User: How does a small helical binder grip a site made of loops and short stretches of strand, where nonpolar side chains sit among charges and backbone groups that would otherwise bond to water? The target is a DUF4232 domain-containing protein from Actinoallomurus.

Target sequence: MRDNTRRRMQIAVVTGAVAAGSIAAAMPAMAATTSATPACKAANLKVSLNKRIDPGAGQRYTTLDFRNTGKKACVLRNGLKGFTYLVKGKEGGAPSVPVHAYGDKGLGYSAKQAVVLKPGKHGKVGHLVIHWNVVSTPLITPQSLRFALPAGGGYTALPWKQLVGGDHRLGLGRLSA

Starting minibinder, 63 residues: SLIDEIVKGIANLAIDILQAIVKKLEEKGDEEAKKLIIIVDDLIDIVISAYQEYLDKKAEEEQ

Structure prediction before any mutation:
């Protein structure tokens, strides 16, 4: 009950903002780009935590935002893996903490979702809906979140200054642009 | 520092207590309990926001 109220608000904001544009853009691009567009590589991708973080029922909701910093278009697919918080030893013990990431269909997760990220200032920003718990104690504050890109794209990381719950779980939702 | 550990302890304890209250109210499940859950959830958010602010200020001092 408590989680559903905030999930509905988060889903409406994210889905409404990108649904029309994402559907139209993704369908033509996916149909036209049979293996011609390479997978995004860590060296050519910048990931950030969207500063609009919505609270609700012991959860926090936002997006990971992906920008192509290379010179060529690339495809980012949902299904990111190998999530790890990187922490100072003082706050959470070991310097790295495995994160259990899971697909949350209630937030629009589908492993089939992919977005084409064009380079330059005219390129769209990729958005991956995420959420995490802030009531499972002890709470920690990571320094960064690290994870693997699909299709051998390598590992990437972003600064992470938000409190996270001690269950170390990360819900993954819809990927769109 | 000792102060940082005390603040961390207080914040985590407050969250544990408030979350335990929420779980008890969820078990009751009546209309009064549902209203009280909203209030306690707001209190939890206040505690988290205050602790986040404390940590942000400490990080600024270390730079």
């Amino acid at each position: 009950m408590r989680d559903n109220t905030r999930r509905r608000m988060q889903i409406a904001v994210v889905t409404g903002a990108v649904a029309a544009g994402s559907i139209a853009a993704a369908m033509p691009a996916m149909a036209a780009t049979t293996s011609a567009t390479p997978a995004c590589k860590a060296a050519n991708l910048k990931v950030s935590l969207n500063k609009r973080i919505d609270p609700g029922a012991g959860q926090r909701y936002t997006t990971l935002d992906f920008r192509n910093t290379g010179k060529k278009a690339c495809v980012l697919r949902n299904g990111l893996k190998g999530f790890t918080y990187l922490v100072k030893g003082k706050e959470g013990g070991a310097p790295s903490v495995p994160v259990h990431a899971y697909g949350d269909k209630g937030l629009g997760y589908s492993a089939k979702q992919a977005v084409v990220l064009k380079p330059g200032k005219h390129g769209k920003v990729g958005h991956l809906v995420i959420h995490w718990n802030v009531v499972s104690t002890p709470l920690i504050t990571p320094q960064s979140l690290r994870f693997a890109l699909p299709a051998g794209g390598g590992y990437t990381a972003l600064p992470w200054k938000q409190l996270v719950g001690g269950d170390h779980r990360l819900g993954l939702g819809r990927l769109s642009a | 520092s000792l102060i940082d550990e005390i603040v961390k302890g207080i914040a985590n304890l407050a969250i544990d207590i408030l979350q335990a209250i929420v779980k008890k109210l969820e078990e009751k499940g009546d209309e009064e309990a549902k209203k009280l859950i909203i209030i306690v959830d707001d209190l939890i958010d206040i505690v988290i926001s205050a602790y986040q602010e404390y940590l942000d200020k400490k990080a600024e001092e270390e730079q």

Expert: It has to cover the nonpolar surface while giving partners to the polar groups it buries. Every structure and every verdict on binding here comes from computation, and none is measured.

On binder helix 1, N12, I15, D16 and Q19 lie along the target loop from V135 to L139. On helix 2, D45 forms a salt bridge with target R60, I48 meets target V134, and Y51, Q52 and L55 gather around target L163. Each candidate is compared with the parent sequence, meaning the best design so far.

User: What happens with N to L at position 12 and D to E at position 45?

Expert: Predicted affinity falls. In the parent sequence, N12 hydrogen bonds to the backbone of target L139, which a leucine side chain cannot do. Glutamate keeps the charge that pairs with target R60 but holds it farther out. The candidate has no reliable modelled placement, and either edit could be responsible.

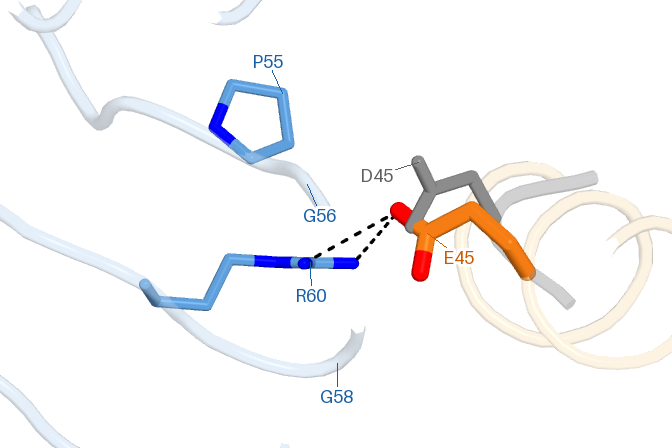
D to E at position 45 near target P55, G56, G58 and R60, with the old side chain gray, the new one orange and target residues blue. Only one of the repeated predictions is pictured each time, with dashes for its possible hydrogen bonds; a bond that most other predictions lack is treated as absent in the text.

User: How about D to R at position 41 with I to F at position 48, both on helix 2?

Expert: The pair is computed to be strongly unfavorable. Binder D41 only grazes target A57, while I48 rests against target V134. A reversed charge near target R60 or a ring too bulky for its space could hurt, but the new arrangement is too uncertain to tell.

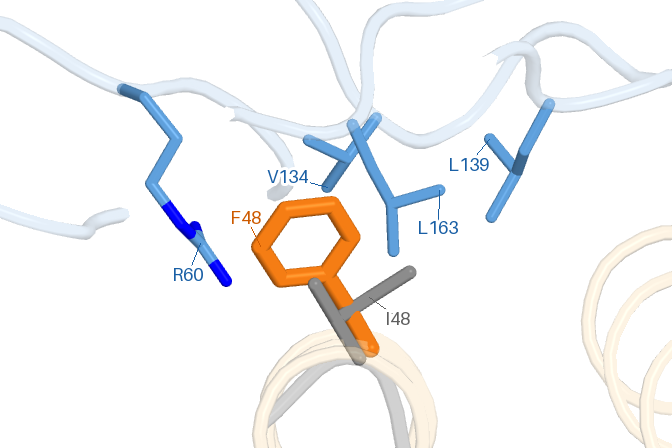
I to F at position 48, with target R60, V134, L139 and L163.

User: And Q to D at position 52 alone?

Expert: Predicted affinity falls steeply. Binder Q52 hydrogen bonds to the backbone of target K161 and L163 and lies against Q162 and L163. No dependable complex emerges, but aspartate is shorter and has no amide to donate a hydrogen bond, so it probably cannot reproduce that grip.

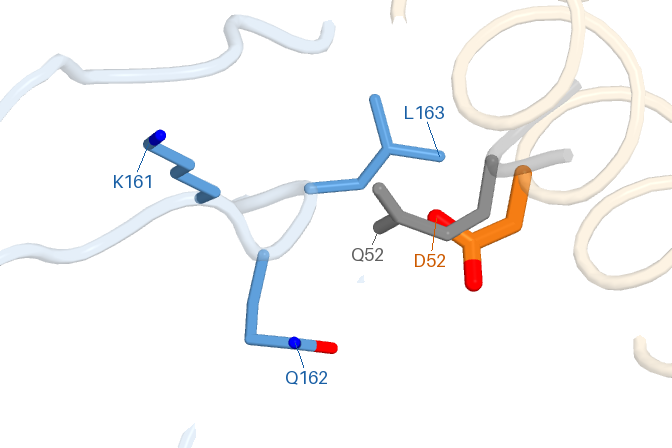
Q to D at position 52 beside target K161, Q162 and L163.

User: What does D to L at position 16, on helix 1, do?

Expert: It is computed to be unfavorable. Binder D16 touches target T137 and hydrogen bonds to it. Leucine offers that threonine no polar partner, a plausible cost, although the candidate's own contacts are unresolved.

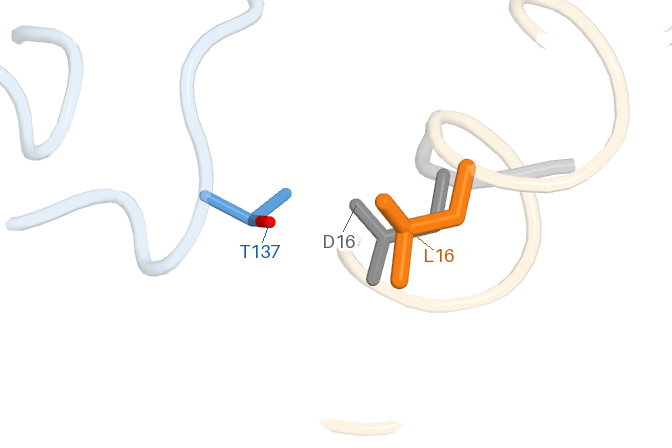
D to L at position 16 next to target T137.

User: Suppose the edits are D to Y at position 41 and D to G at position 45.

Expert: There is a large fall in predicted affinity. Glycine removes the carboxylate that pairs with target R60 and tends to loosen a helix, while tyrosine adds bulk near target A57. With no trustworthy placement, their shares cannot be separated.

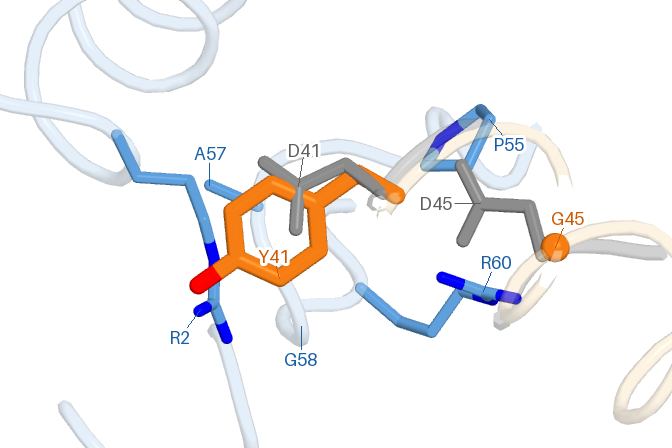
D to Y at position 41 and D to G at position 45, overlaid on the parent sequence's pose near target P55, A57, G58 and R60.

User: What about D to N at position 41 plus Q to L at position 52?

Expert: This candidate is computed to be highly unfavorable. Asparagine removes a charge at the edge of the site, and leucine gives up the amide that bonds to the backbone of target K161 and L163. The latter fits the result for aspartate at 52, but the edits come together and the binding geometry is uncertain.

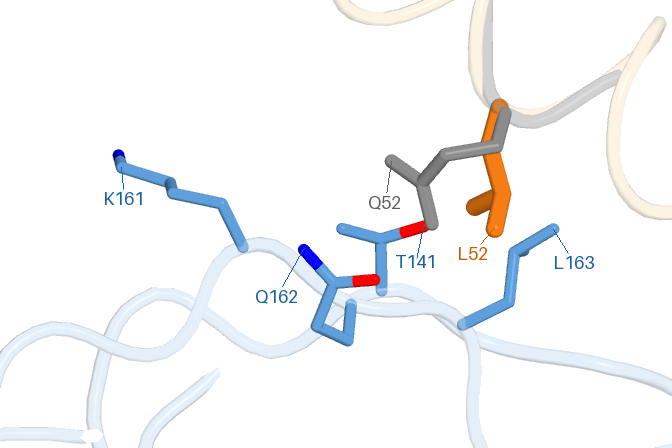
Q to L at position 52, superimposed on the parent sequence's pose with target T141, K161, Q162 and L163.

User: How do N to F at position 12 and I to W at position 37 fare?

Expert: Predicted affinity falls. Binder N12 sits against target T137 and P138, and phenylalanine cannot replace its hydrogen bond to the L139 backbone. Binder I37, on helix 2, has no consistent target contact. What tryptophan does there is unclear, since the candidate is not placed reliably.

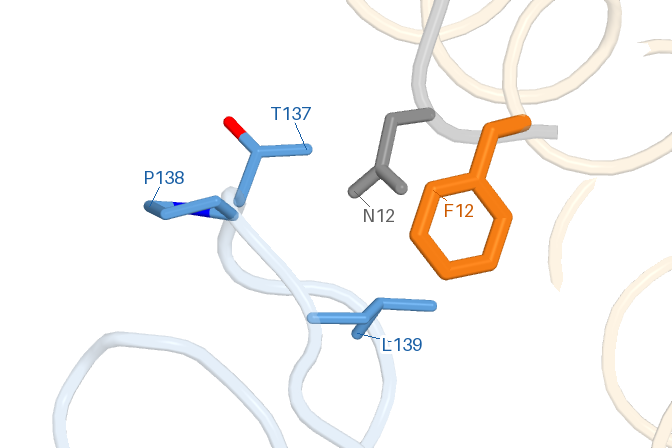
N to F at position 12 by target T137, P138 and L139.

User: What comes of I to A at position 48?

Expert: Predicted affinity rises sharply. Alanine still touches target V134, and its neighbors gain contacts: binder I44 meets target V135, while binder D45 settles against target G56 and hydrogen bonds to the A57 backbone. The smaller side chain seems to let helix 2 seat more closely. This candidate becomes the parent sequence, carrying A48 forward.

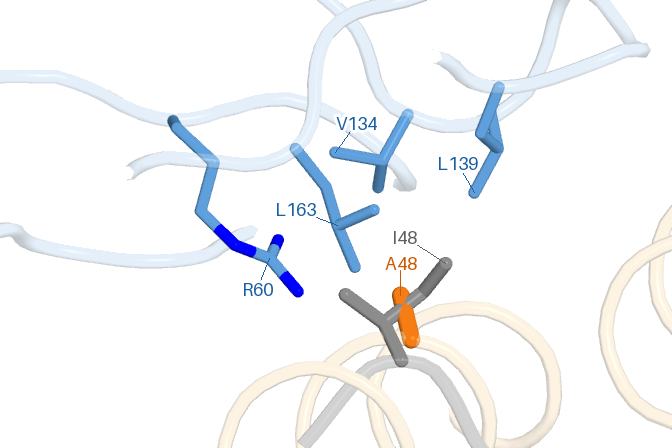
I to A at position 48 among target R60, V134, L139 and L163.

User: From there, what does N to I at position 12 give?

Expert: The edit is computed to be very unfavorable. Binder N12 contacts target P138 and bonds to the L139 backbone, whereas the isoleucine candidate finds no convincing position. Because this edit stands alone, it suggests that nonpolar contact cannot substitute for the amide's hydrogen bond.

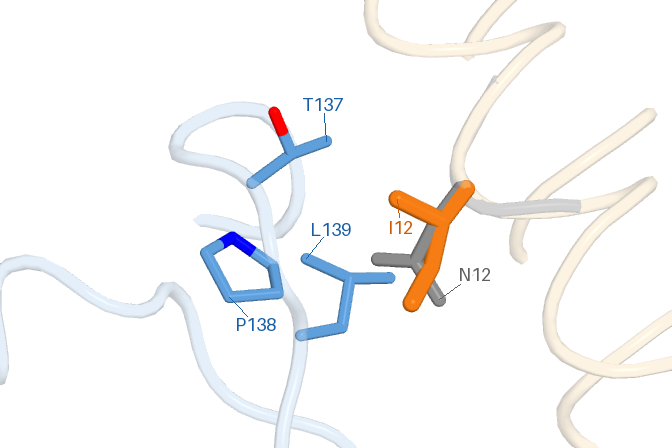
N to I at position 12, laid over the parent sequence's pose beside target T137, P138 and L139.

User: And D to G at position 16 with D to V at position 45?

Expert: Predicted affinity falls a long way. Glycine has no side chain to bond with target T137. Valine can supply neither the salt bridge to target R60 nor the hydrogen bonds that binder D45 makes to the backbone of target A57 and G58. Both losses may matter, though the new interface is undetermined.

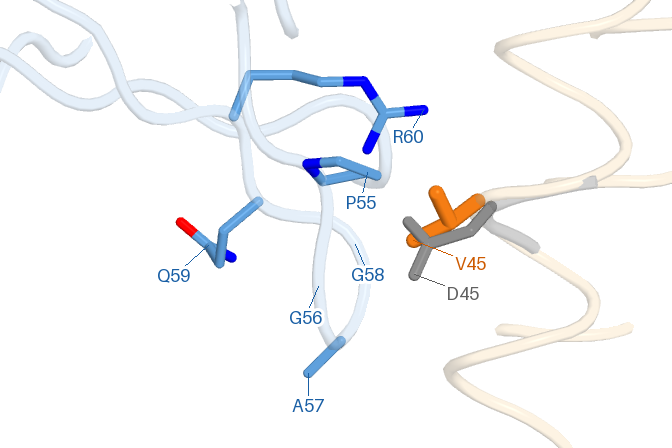
D to V at position 45, overlaid on the parent sequence's pose along target P55 through R60.

User: What follows from I to F at position 15 and D to T at position 16?

Expert: Together they are computed to be strongly unfavorable. Binder I15 lies against target V135 and T137, but F15 meets target L139 instead, and T16 keeps no lasting hold on target T137. Binder N12 also loses target P138 and its bond to L139, and binder D41 leaves target A57. The ring, the shorter threonine or both may shift the binder's seating.

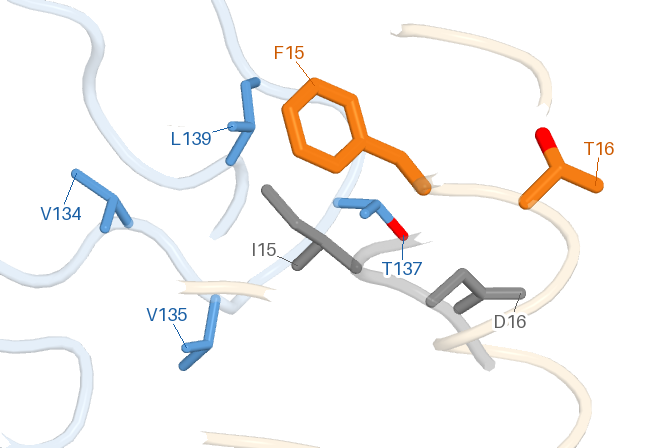
I to F at position 15 and D to T at position 16, with target V134, V135, T137 and L139.

User: What about I to N at position 15 by itself?

Expert: Predicted affinity falls sharply. Asparagine still contacts target V135 and T137 and even adds a hydrogen bond to the V134 backbone, while binder I44 loses target V135. The new bond probably does not repay the cost of stripping water from an amide and giving up isoleucine's nonpolar surface.

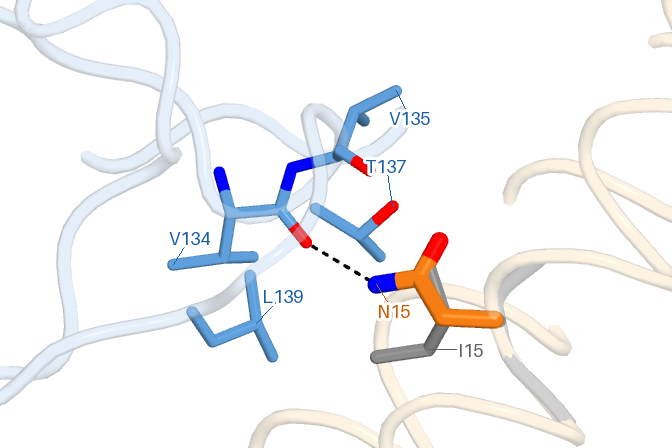
I to N at position 15 near target V134, V135, T137 and L139, with the old binder superimposed on the new pose.

User: How does D to K at position 16 with A to L at position 48 compare?

Expert: It is computed to be unfavorable. Lysine only brushes target T137, without the hydrogen bond. Leucine keeps the contact with target V134, and binder N12 now leans on target L139 instead of P138. The missing bond and the renewed bulk at 48 are both plausible causes.

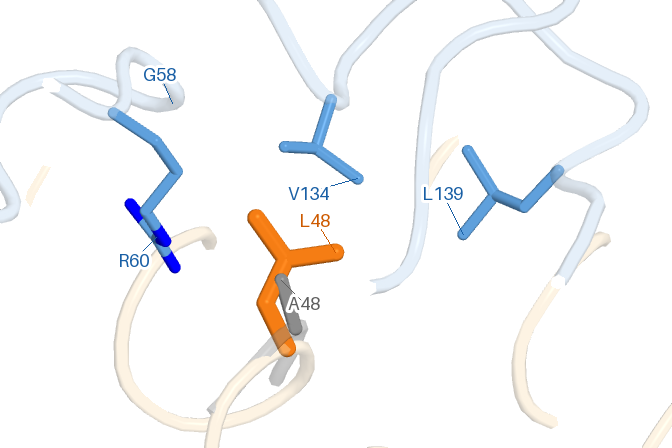
A to L at position 48, with target G58, R60, V134 and L139.

User: Take Q to L at position 19 and D to P at position 41.

Expert: With these, predicted affinity falls. Binder Q19 rests on target V135, which leucine scarcely reaches, and binder I15 trades target V135 for L139. Proline preserves the contact with target A57 but may strain helix 2, so the loss cannot be assigned to leucine alone.

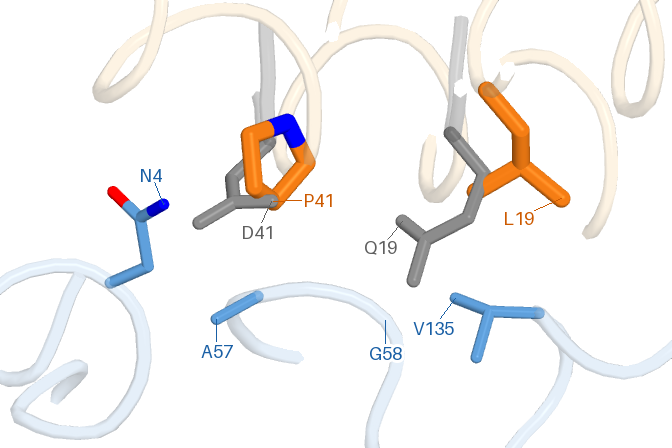
D to P at position 41 and Q to L at position 19, with target N4, A57, G58 and V135.

User: What is the effect of D to K at position 45?

Expert: It is computed to be severely unfavorable. Aspartate fits against target G56, accepts hydrogen bonds from the A57 and G58 backbone and pairs with R60. Lysine cannot accept those bonds and would be expected to repel the arginine, although no reliable structure shows this.

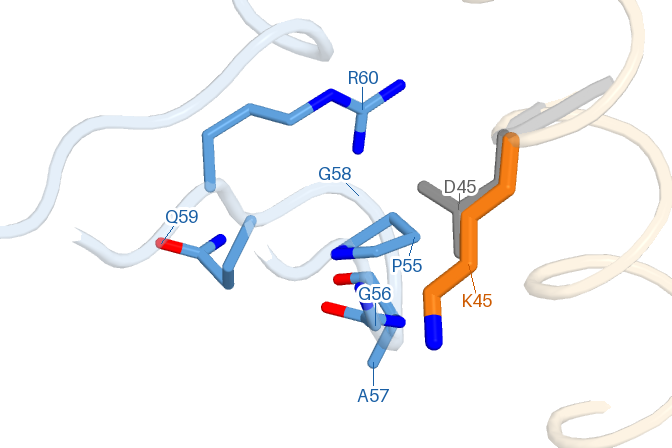
D to K at position 45, laid over the parent sequence's pose beside target P55 through R60.

User: And N to D at position 12 together with D to L at position 45?

Expert: Predicted affinity again falls heavily. Aspartate at 12 has asparagine's shape without its hydrogen bond donor, which the backbone of target L139 may need. Leucine at 45 cannot maintain the polar network with target A57, G58 and R60. The placement is doubtful, and neither edit is isolated.

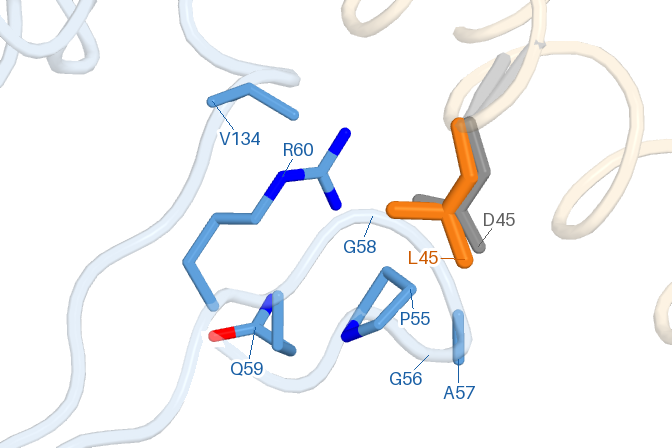
D to L at position 45, superimposed on the parent sequence's pose with target P55 through R60 and V134.

User: How does Q to M at position 52 turn out?

Expert: It brings a large fall in predicted affinity. Methionine is similar in length and still lies against target Q162 and L163, but the hydrogen bonds to the K161 and L163 backbone disappear, and binder L55 loses target L163. Alongside the aspartate and leucine candidates, this points to the amide as the important feature.

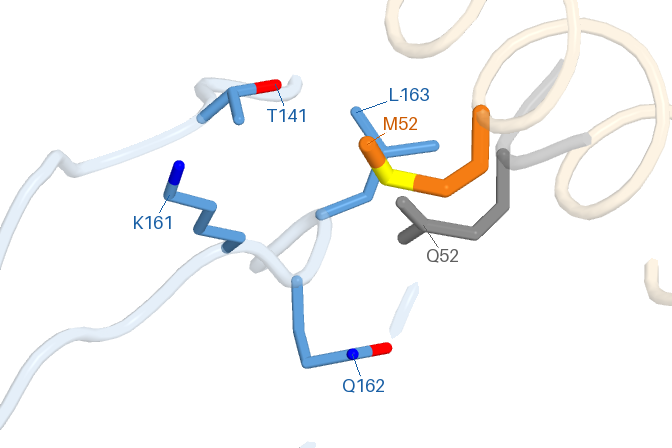
Q to M at position 52 by target T141, K161, Q162 and L163.

User: What about D to H at position 16 and S to D at position 49?

Expert: The pair is computed to be favorable. Histidine preserves both the contact and the hydrogen bond with target T137. On helix 2, S49 only skims target R60, whereas D49 forms a salt bridge with it. That bridge is a plausible source of the gain, though histidine may also contribute. Both edits enter the parent sequence.

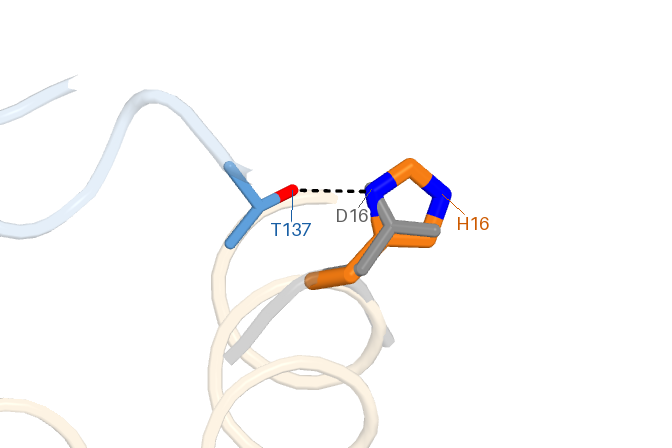
D to H at position 16 next to target T137.

User: And Q to M at position 19 with V to K at position 22, both on helix 1?

Expert: Predicted affinity rises. Methionine keeps glutamine's contact with target V135, and its flexible, unbranched, nonpolar chain may follow that valine better than leucine does. Binder V22 has no regular target contact, and K22 only grazes target A57. These small differences do not settle which edit helps, and both are kept.

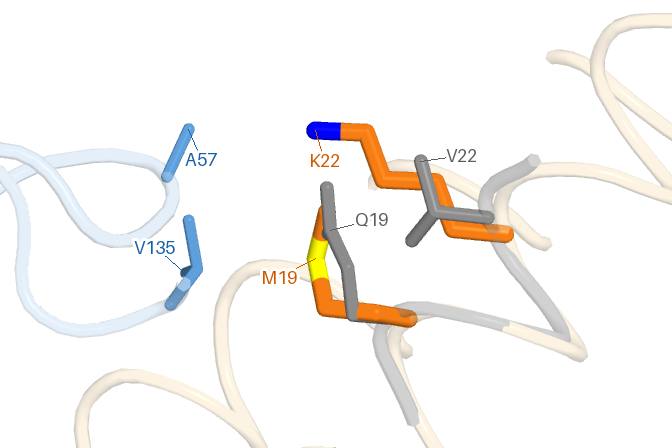
Q to M at position 19 and V to K at position 22, with target A57 and V135.

User: Which candidate comes out best overall?

Expert: This last one, whose predicted affinity is far above the start's and whose interface is modelled with confidence. It carries D to H at position 16, Q to M at position 19, V to K at position 22, I to A at position 48 and S to D at position 49.

Final sequence: SLIDEIVKGIANLAIHILMAIKKKLEEKGDEEAKKLIIIVDDLIDIVADAYQEYLDKKAEEEQ

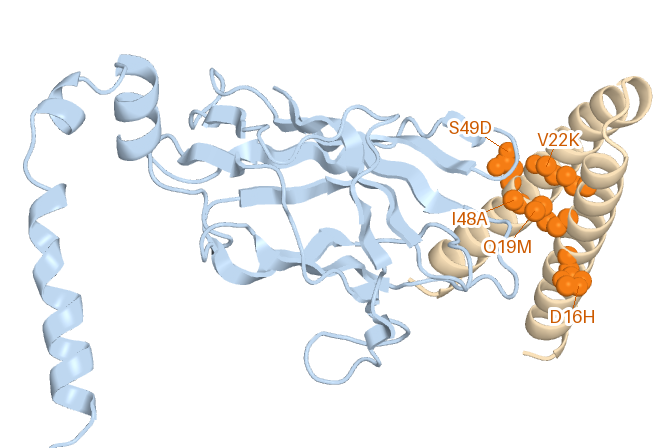
The whole final complex, with the target pale blue, the binder pale orange and side chains that differ from the start as orange spheres.

User: So what does this target want from a binder?

Expert: The predictions favor polar side chains matched to the target's backbone: asparagine at 12 for target L139, glutamine at 52 for target K161 and L163, and aspartate at 45 for target A57 and G58, where it also pairs with R60. Another aspartate at 49, facing that arginine, is favored in combination with histidine at 16, which keeps the hydrogen bond to target T137.

For the nonpolar surface, they favor isoleucine at 15 against target V135 and T137, and a small alanine at 48 against target V134. Methionine at 19, accompanied by lysine at 22, also suits target V135. Binder Y51 and L55 cover target L163, though no candidate varies them.

The predictions argue against bulk at 48, a polar residue at 15, a positive charge at 45, and giving up the amide at 12 or 52. On the weaker evidence of paired edits, they also discourage an aromatic ring at 15 and nonpolar residues at 45.